# Fitting a nanobody to the helices of FlgN

The surface this nanobody covers on the flagellar protein FlgN from Pontibacter is mostly helical, with a loop alongside. Leucine, isoleucine and valine side chains lie there among glutamates and other polar residues. All structures and outcomes described here come from computation, and none has been checked by measurement.

Target sequence: MENLVEYLDESLVPLEEKTKTYLDVEHNIRLLEVELLSLQSIRPDFSPDSQDAEQSASAGNLSRKLNDKEKRLAELVEYYKALRQEVINMLPETNRLFELNLGYGPSMVGYFTIDPETHQPLPEPVLRIVH

Starting nanobody: EVQLVESGGGLVQAGGSLRLSCAASGSNSTRLGMRWYRQAPGKQRELVASIIAPFLINYVDSVKGRFTISRDNAENTLYLQMNSLKPEDTAVYYCWDKEYGGGTQYYWGQGTQVTVSS

Folding the sequences together gives this model.
């Protein structure tokens, strides 16, 4: 009769852990994006000229640092996409919010695929995480 | 090899709007950053707007609040919505893409002319 809360809590532990990882990766992506913007603003090869200008601008350490961070961003974004899909797959139902313990107080997670007025599929489904 | 094709340029009166599109094709499976540049007659090409995907968007100060960059990942298309156009926005607008995770490979479109009359 009334053990549903315990089952829901246990069945949601993998979702809680995945959602925490997903949000941590999002945070790291946002930090890296800001860092890249700052580095790109310093780089004298922001000129839109040919690749000859890029090749002749011998900023070896800065260029390598930019390339390394851009590669890291690409890796994080691919990981983020995979994590998003895993969170979606772990939700018990679509079009409902589920309460999770994400370490910052009450949080709600849900994946929404229909328009509540028309009952038609949304053109872009939305993963919502509410704190 | 990435190919970029711009469209949507034209002649418009001051205060008007245009929407530029840049269709990207070719083998760039991770398209994380795209930009719009412009070049006015007799001037150097300048950055107008950029996306550092997936979250950060940046604009040159002279277009903030008037231009909006966006991207449709499903169609690999970059957009620039240009509102409240001014004669000083007259330029050839170029789409730019960089391949991440490799060397320093840059790709330019051929450009689209935007002309804003008084």
């Amino acid at each position: 009769m009334e053990n549903l809360v315990e089952y829901l809590d246990e069945s949601l532990v993998p979702l809680e852990e995945k959602t925490k990882t997903y949000l941590d990766v999002e945070h790291n992506i946002r930090l890296l994006e800001v860092e890249l913007l700052s580095l790109q603003s310093i780089r004298p090869d922001f000129s839109p000229d040919s690749q000859d200008a890029e090749q002749s601008a011998s900023a070896g350490n800065l260029s390598r640092k930019l390339n390394d961070k851009e590669k890291r961003l690409a890796e994080l974004v691919e990981y983020y996409k995979a994590l998003r899909q895993e969170v979606i797959n772990m939700l018990p139902e679509t079009n409902r919010l589920f309460e999770l313990n994400l370490g910052y107080g009450p949080s709600m997670v849900g994946y929404f695929t229909i328009d509540p007025e028309t009952h038609q599929p949304l053109p872009e489904p939305v993963l919502r995480i509410v704190h | 090899e990435v190919q970029l094709v711009e469209s949507g340029g034209g002649l418009v009166q001051a205060g008007g709007s245009l929407r530029l599109s840049c269709a990207a094709s070719g083998s760039n499976s991770t398209r994380l950053g795209m930009r719009w540049y412009r070049q006015a007659p007799g001037k150097q090409r300048e950055l107008v707007a950029s996306i550092i995907a997936p979250f950060l968007i940046n604009y040159v100060d002279s277009v903030k609040g008037r231009f909006t960059i966006s991207r449709d990942n499903a169609e690999n298309t970059l957009y620039l919505q240009m509102n409240s156009l001014k004669p000083e926005d007259t330029a050839v607008y170029y789409c730019w893409d960089k391949e991440y995770g490799g060397g320093t490979q840059y790709y330019w479109g051929q450009g689209t002319q935007v002309t804003v009359s008084s």

Residues are numbered sequentially along each chain, without an antibody numbering scheme. At the start, the binder's CDR2 lies against the target's helical stretch from E26 to L37, its CDR1 meets target L73 and A74, and its CDR3 reaches target E70. Each variant is made from, and compared with, the best design so far, called the current lead.

## 1. A53V+Y106I

Is the predicted effect of A53V+Y106I on affinity enhancing, neutral or detrimental?

Detrimental, so the starting design remains the current lead. Binder A53 in CDR2 only grazes target E33, L73 and V77, and binder Y106 in CDR3 has no steady contact. The variant cannot be placed reliably on the target. A branched valine may crowd position 53, but the two substitutions cannot be judged separately.

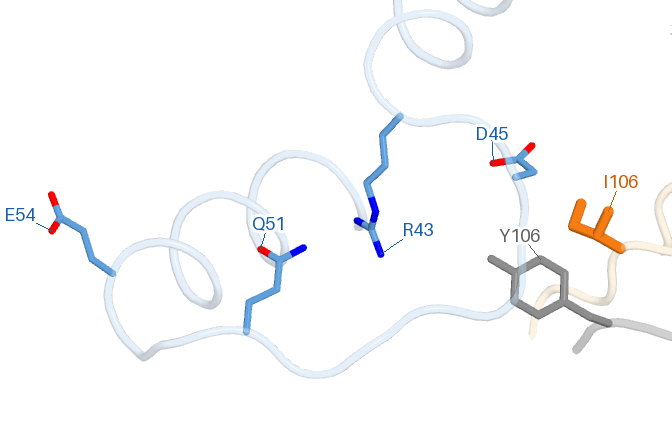
Y106I is shown with target R43, D45, Q51 and E54, the old side chain in gray, the new in orange and the target's residues in blue. The close-ups each come from a single predicted structure, whose polar contacts are dashed; only those that persist from model to model count as bonds in the text.

## 2. Y106F

What happens to binding in the Y106F variant?

It is predicted to stay about the same, and the substitution is not kept. Phenylalanine, lacking tyrosine's hydroxyl, gives this otherwise idle CDR3 position a contact with F46 in the target's loop. Aromatic rings are natural partners, but this pairing appears to add little.

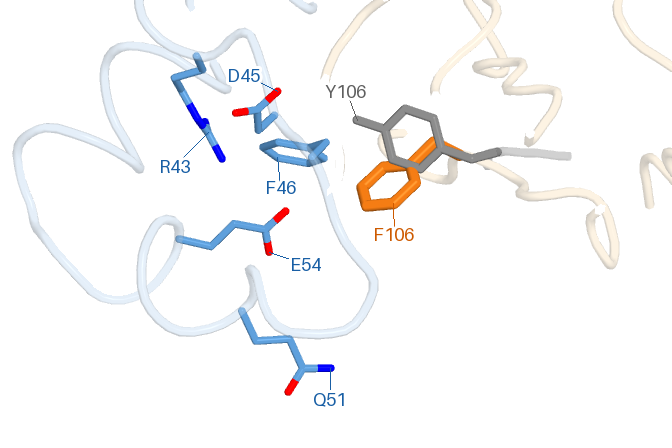
Y106F is shown with target R43, D45, F46, Q51 and E54.

## 3. F55K+L56N

Does F55K+L56N build on or undermine what the current lead does well?

It undermines predicted binding and is dropped. In the current lead's CDR2, F55 nestles among target E26, I29, R30, E33 and Y80, while L56 rests on target E33 and L37. Both also hydrogen-bond to E33 through their backbones. The variant yields no dependable binding arrangement. Although lysine might seem suited to the nearby glutamates, the two polar side chains probably give up too much nonpolar packing.

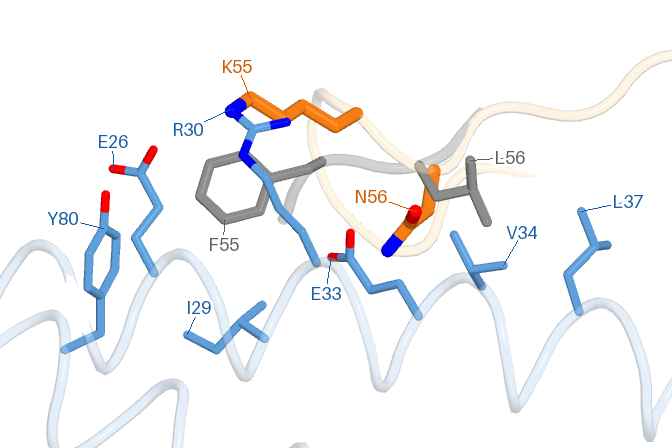
F55K+L56N is overlaid on the earlier design's pose, with target E26, I29, R30, E33, L37 and Y80.

## 4. L56P

How does L56P affect modelled affinity: is it enhancing, neutral or detrimental?

Detrimental, and leucine stays. Binder L56 offers both a side chain that lies against target E33 and L37 and a backbone hydrogen bond to E33. With proline, the nanobody's placement becomes uncertain. Proline has no amide hydrogen to donate and restricts the backbone, so it plausibly disrupts that bond as well as the packing.

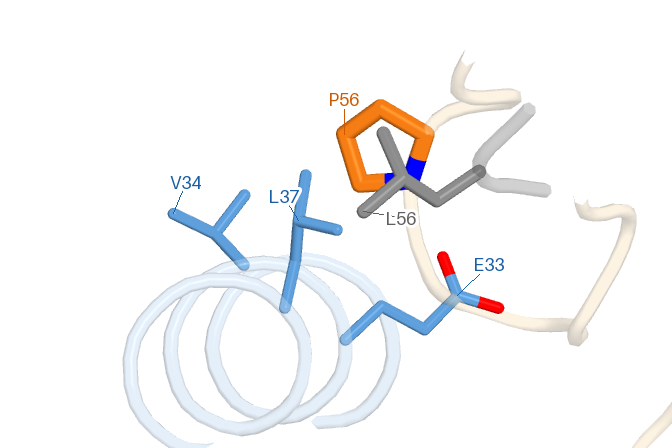
L56P is overlaid on the earlier design's pose, with target E33, V34 and L37.

## 5. T30W+L32M

What becomes of binding with T30W+L32M?

It is expected to stay put, and neither CDR1 substitution is carried forward. Binder T30 brushes target A74 and E78, whereas tryptophan settles against A74. Binder L32 touches target L73 and A74, whereas methionine keeps only L73. The A74 contact thus passes from one binder residue to another, which may explain the even result.

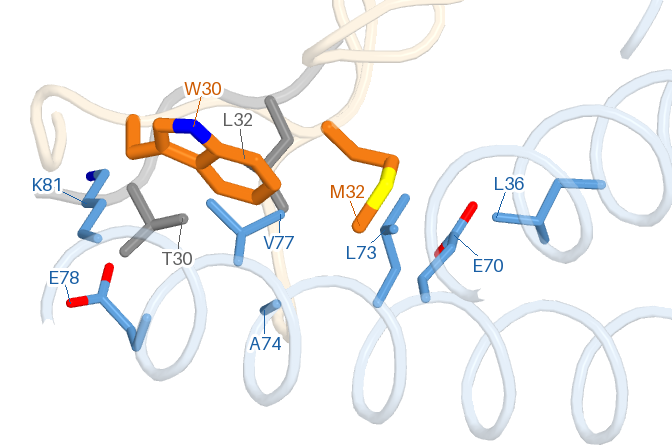
T30W+L32M is shown with target E70, L73, A74, V77 and E78.

## 6. I52L

Does I52L add to the current lead's hold on the target or undermine it?

It is predicted to undermine it, so isoleucine is retained. Binder I52 in CDR2 fits against target E33, L36 and L37, and with leucine no convincing complex emerges. The two side chains have the same size and similar hydrophobicity but branch at different carbons, which suggests that shape matters at this position.

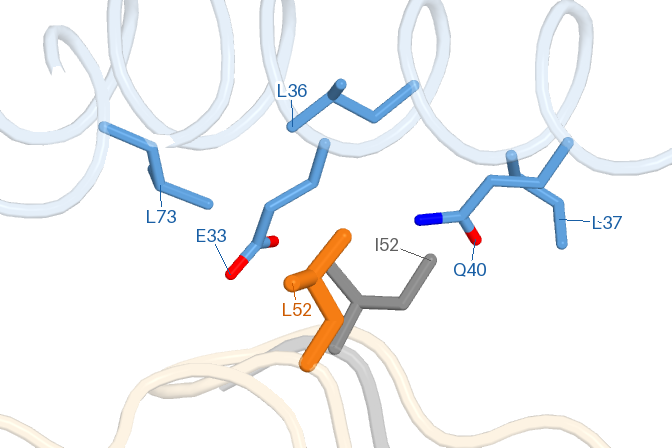
I52L is shown with target E33, L36, L37, Q40 and L73.

## 7. I52D+F55M

Is I52D+F55M enhancing, neutral or detrimental for computed affinity?

Detrimental, and the current lead stands. Binder I52 covers target L36 and L37 beside E33, and the ring of binder F55 spans target residues including I29 and Y80. The variant's own contacts are too uncertain to read. Aspartate would bring a negative charge close to E33, and methionine lacks a broad, flat face, so either could be responsible.

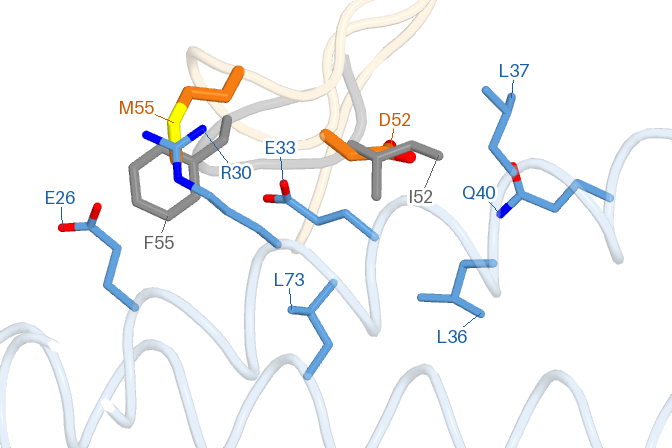
I52D+F55M is overlaid on the earlier design's pose, with target E26, R30, E33, L36 and L37.

## 8. I52K+P54H

What happens to binding when the nanobody carries I52K+P54H?

Predicted binding goes down, and the pair is discarded. In the current lead, I52 meets target E33, L36 and L37, and its CDR2 neighbor P54 meets target I29 and V77. The variant has no well-defined position on FlgN. Lysine could in principle pair with E33, but these more polar side chains probably suit the surrounding hydrocarbon poorly.

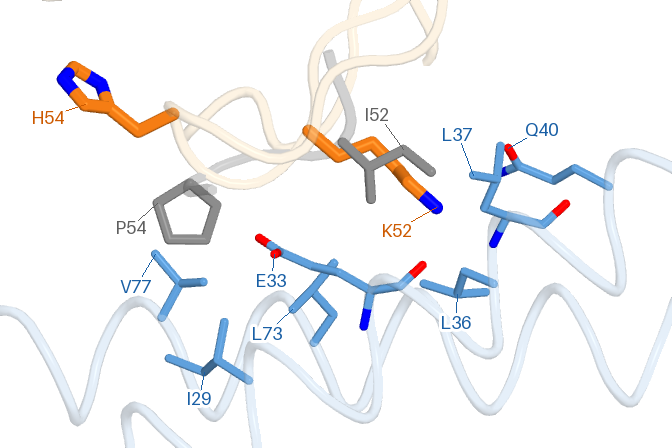
I52K+P54H is overlaid on the earlier design's pose, with target I29, E33, L36, L37 and V77.

## 9. L32I+Y100E

Does L32I+Y100E undermine the current lead's strengths or extend them?

It undermines modelled binding and is set aside. Binder L32 in CDR1 leans on target L73 and A74, and binder Y100 in CDR3 on target E70. No trustworthy arrangement is found for the variant. The new glutamate may be repelled by E70, and isoleucine may fit less comfortably than leucine, though neither is tested alone.

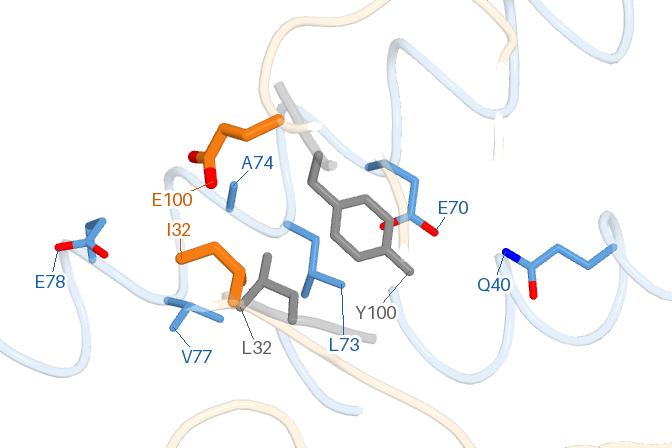
L32I+Y100E is shown with target Q40, E70, L73, A74 and V77.

## 10. G33Q

Which describes the predicted effect of G33Q on affinity: enhancing, neutral or detrimental?

Enhancing, by a large margin, and this variant becomes the current lead. Binder G33 in CDR1 has no side chain and no steady contact. Glutamine reaches out to hydrogen-bond with target Q40 and E70, and binder Y100 gains a contact with target K71. The gain belongs to this one substitution, probably because an amide can both donate and accept hydrogen bonds in this polar patch.

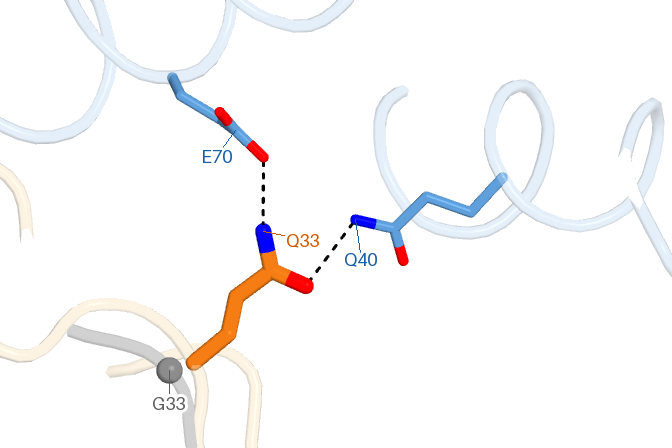
G33Q is shown with target Q40 and E70.

## 11. Q33S+P54L

Where does binding go with Q33S+P54L?

It is predicted to go up, and both substitutions enter the current lead. The short serine loses glutamine's hydrogen bonds to target Q40 and E70. In CDR2, however, P54 by now touches only target I29, while leucine reaches I29, V77 and Y80 and makes a backbone hydrogen bond to target E33. Binder T30 also settles onto target A74, V77 and E78. Leucine's larger nonpolar surface and free backbone NH plausibly outweigh the loss at position 33.

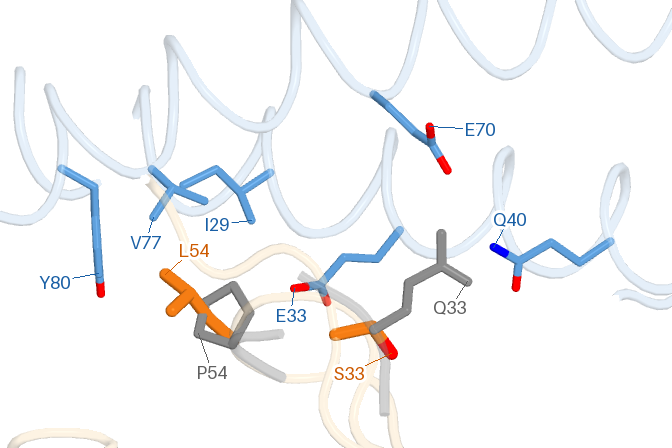
Q33S+P54L is shown with target I29, E33, Q40, E70, V77 and Y80.

## 12. A53P

Does A53P build on the current lead's fit or undermine it?

It undermines predicted binding severely and is not adopted. Binder A53 now sits against target E33 and L73, and proline contacts target V77 instead. Further along CDR2, L56 loses its contact with target V34 and N58 its contact with target L37. These wider losses suggest that the rigid ring distorts the loop.

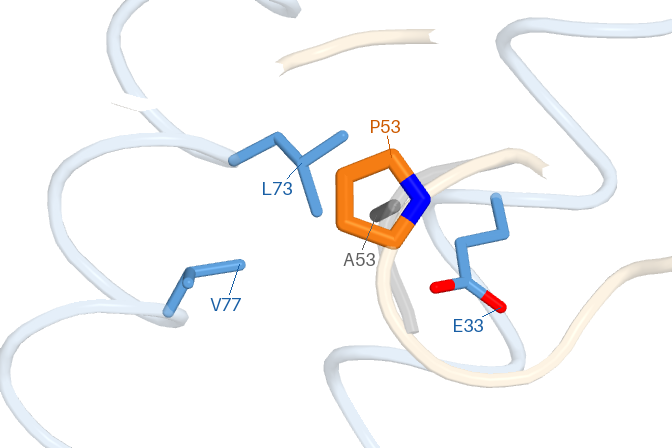
A53P is shown with target E33, L73 and V77.

## 13. S33Q+A53G

Is S33Q+A53G expected to be enhancing, neutral or detrimental for affinity?

Enhancing, and the variant takes over as the current lead. Glutamine replaces a serine that has no steady contact and restores the hydrogen bond to target Q40. Glycine only skims target E33 and L73, where alanine makes firmer contact, and binder T104 trades its hydrogen bond to target E70 for packing against it. The earlier G33Q result makes glutamine a likely contributor. Glycine may ease the CDR2 backbone, but its share is unknown.

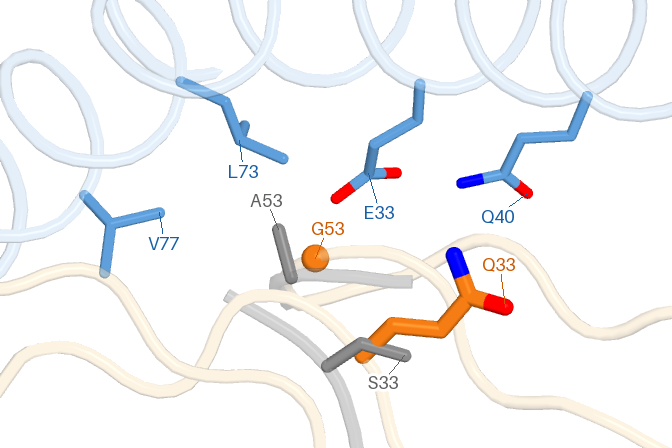
S33Q+A53G is shown with target E33, Q40, L73 and V77.

## 14. Y100H+Y106P

What happens to binding in the Y100H+Y106P variant?

Computed binding holds about level, so the current lead keeps both CDR3 tyrosines. Histidine gives up the contacts of binder Y100 with target K71 and A74, and position 106 has no steady partner before or after. The nanobody also shifts. Its T30 leaves target A74, V77 and E78, while its L32 reaches target V77, its Q33 hydrogen-bonds to target E70 and its G103 backbone bonds to target N67. The gains and losses seem to cancel.

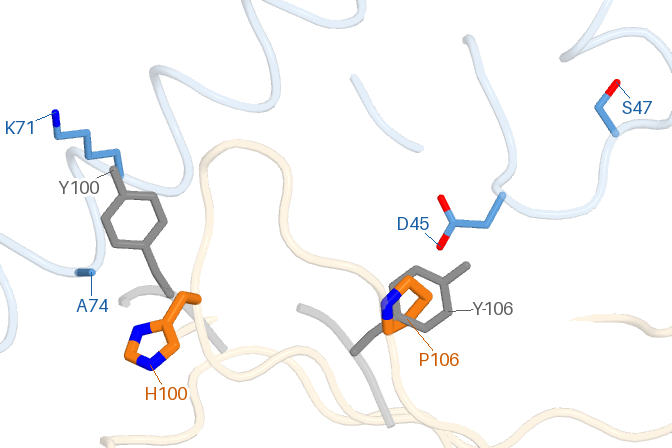
Y100H+Y106P is shown with target D45, S47, K71 and A74.

## 15. L54Y+W96D

Does L54Y+W96D undermine or build on what the current lead achieves?

It sharply undermines predicted binding and is left behind. Tyrosine at binder position 54 keeps leucine's backbone bond to target E33 and its contacts with V77 and Y80. Binder W96 in CDR3 just brushes target D45, and aspartate makes no steady contact. Elsewhere, binder T30, I52 and L56 lose their contacts with target A74, E33 and V34, respectively. The changes at the substituted positions do not explain so large a fall. Tyrosine's bulk could displace its neighbors, or tryptophan could be supporting the nanobody's own structure.

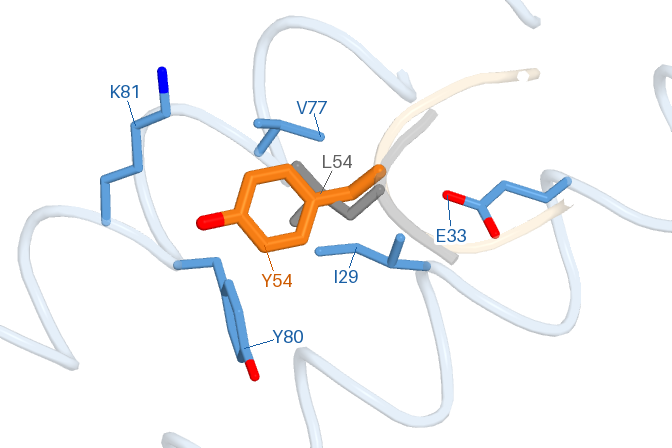
L54Y is shown with target I29, E33, V77, Y80 and K81.

## Which design comes out on top?

The best is variant 13, which differs from the start by G33Q+A53G+P54L. It is predicted to bind far better than the starting nanobody, and its interface is modelled with confidence.

Final nanobody: EVQLVESGGGLVQAGGSLRLSCAASGSNSTRLQMRWYRQAPGKQRELVASIIGLFLINYVDSVKGRFTISRDNAENTLYLQMNSLKPEDTAVYYCWDKEYGGGTQYYWGQGTQVTVSS

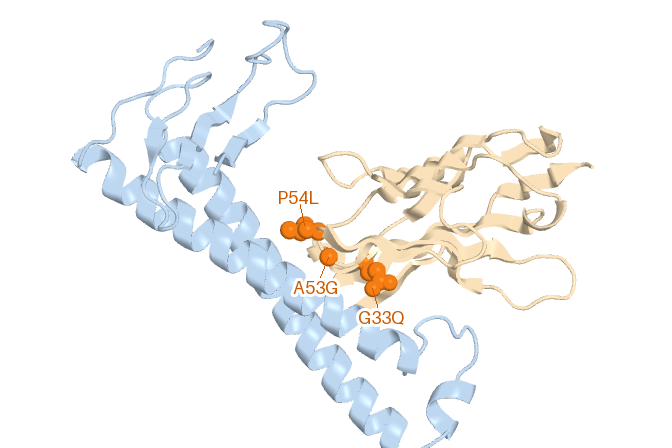
The whole final complex is shown with the target in pale blue, the binder in pale orange and the side chains that differ from the start as orange spheres.

## What does FlgN want from a binder?

The predictions favor a CDR2 with nonpolar side chains and a backbone free to form hydrogen bonds. Binder I52 covers target L36 and L37, binder L54 meets target V77 and Y80, binder F55 lies against target I29 and Y80, and binder L56 rests on target V34 and L37. The backbones of positions 54 to 56 all bond to target E33. Position 53 does best when small, as glycine or alanine.

In CDR1, they favor glutamine at 33, bonded to target Q40, with binder T30 and L32 along the target's helix from E70 to E78. Salt bridges join binder R35 and K98 to target D45, K98 to target E70, and binder E75 to target K81, though no variant tests them.

The predictions argue against proline at binder positions 53 or 56, and against even leucine at 52. Charged or polar replacements for the nonpolar CDR2 residues, and acidic ones at binder 96 or 100, also look unfavorable, although that evidence comes only from paired substitutions.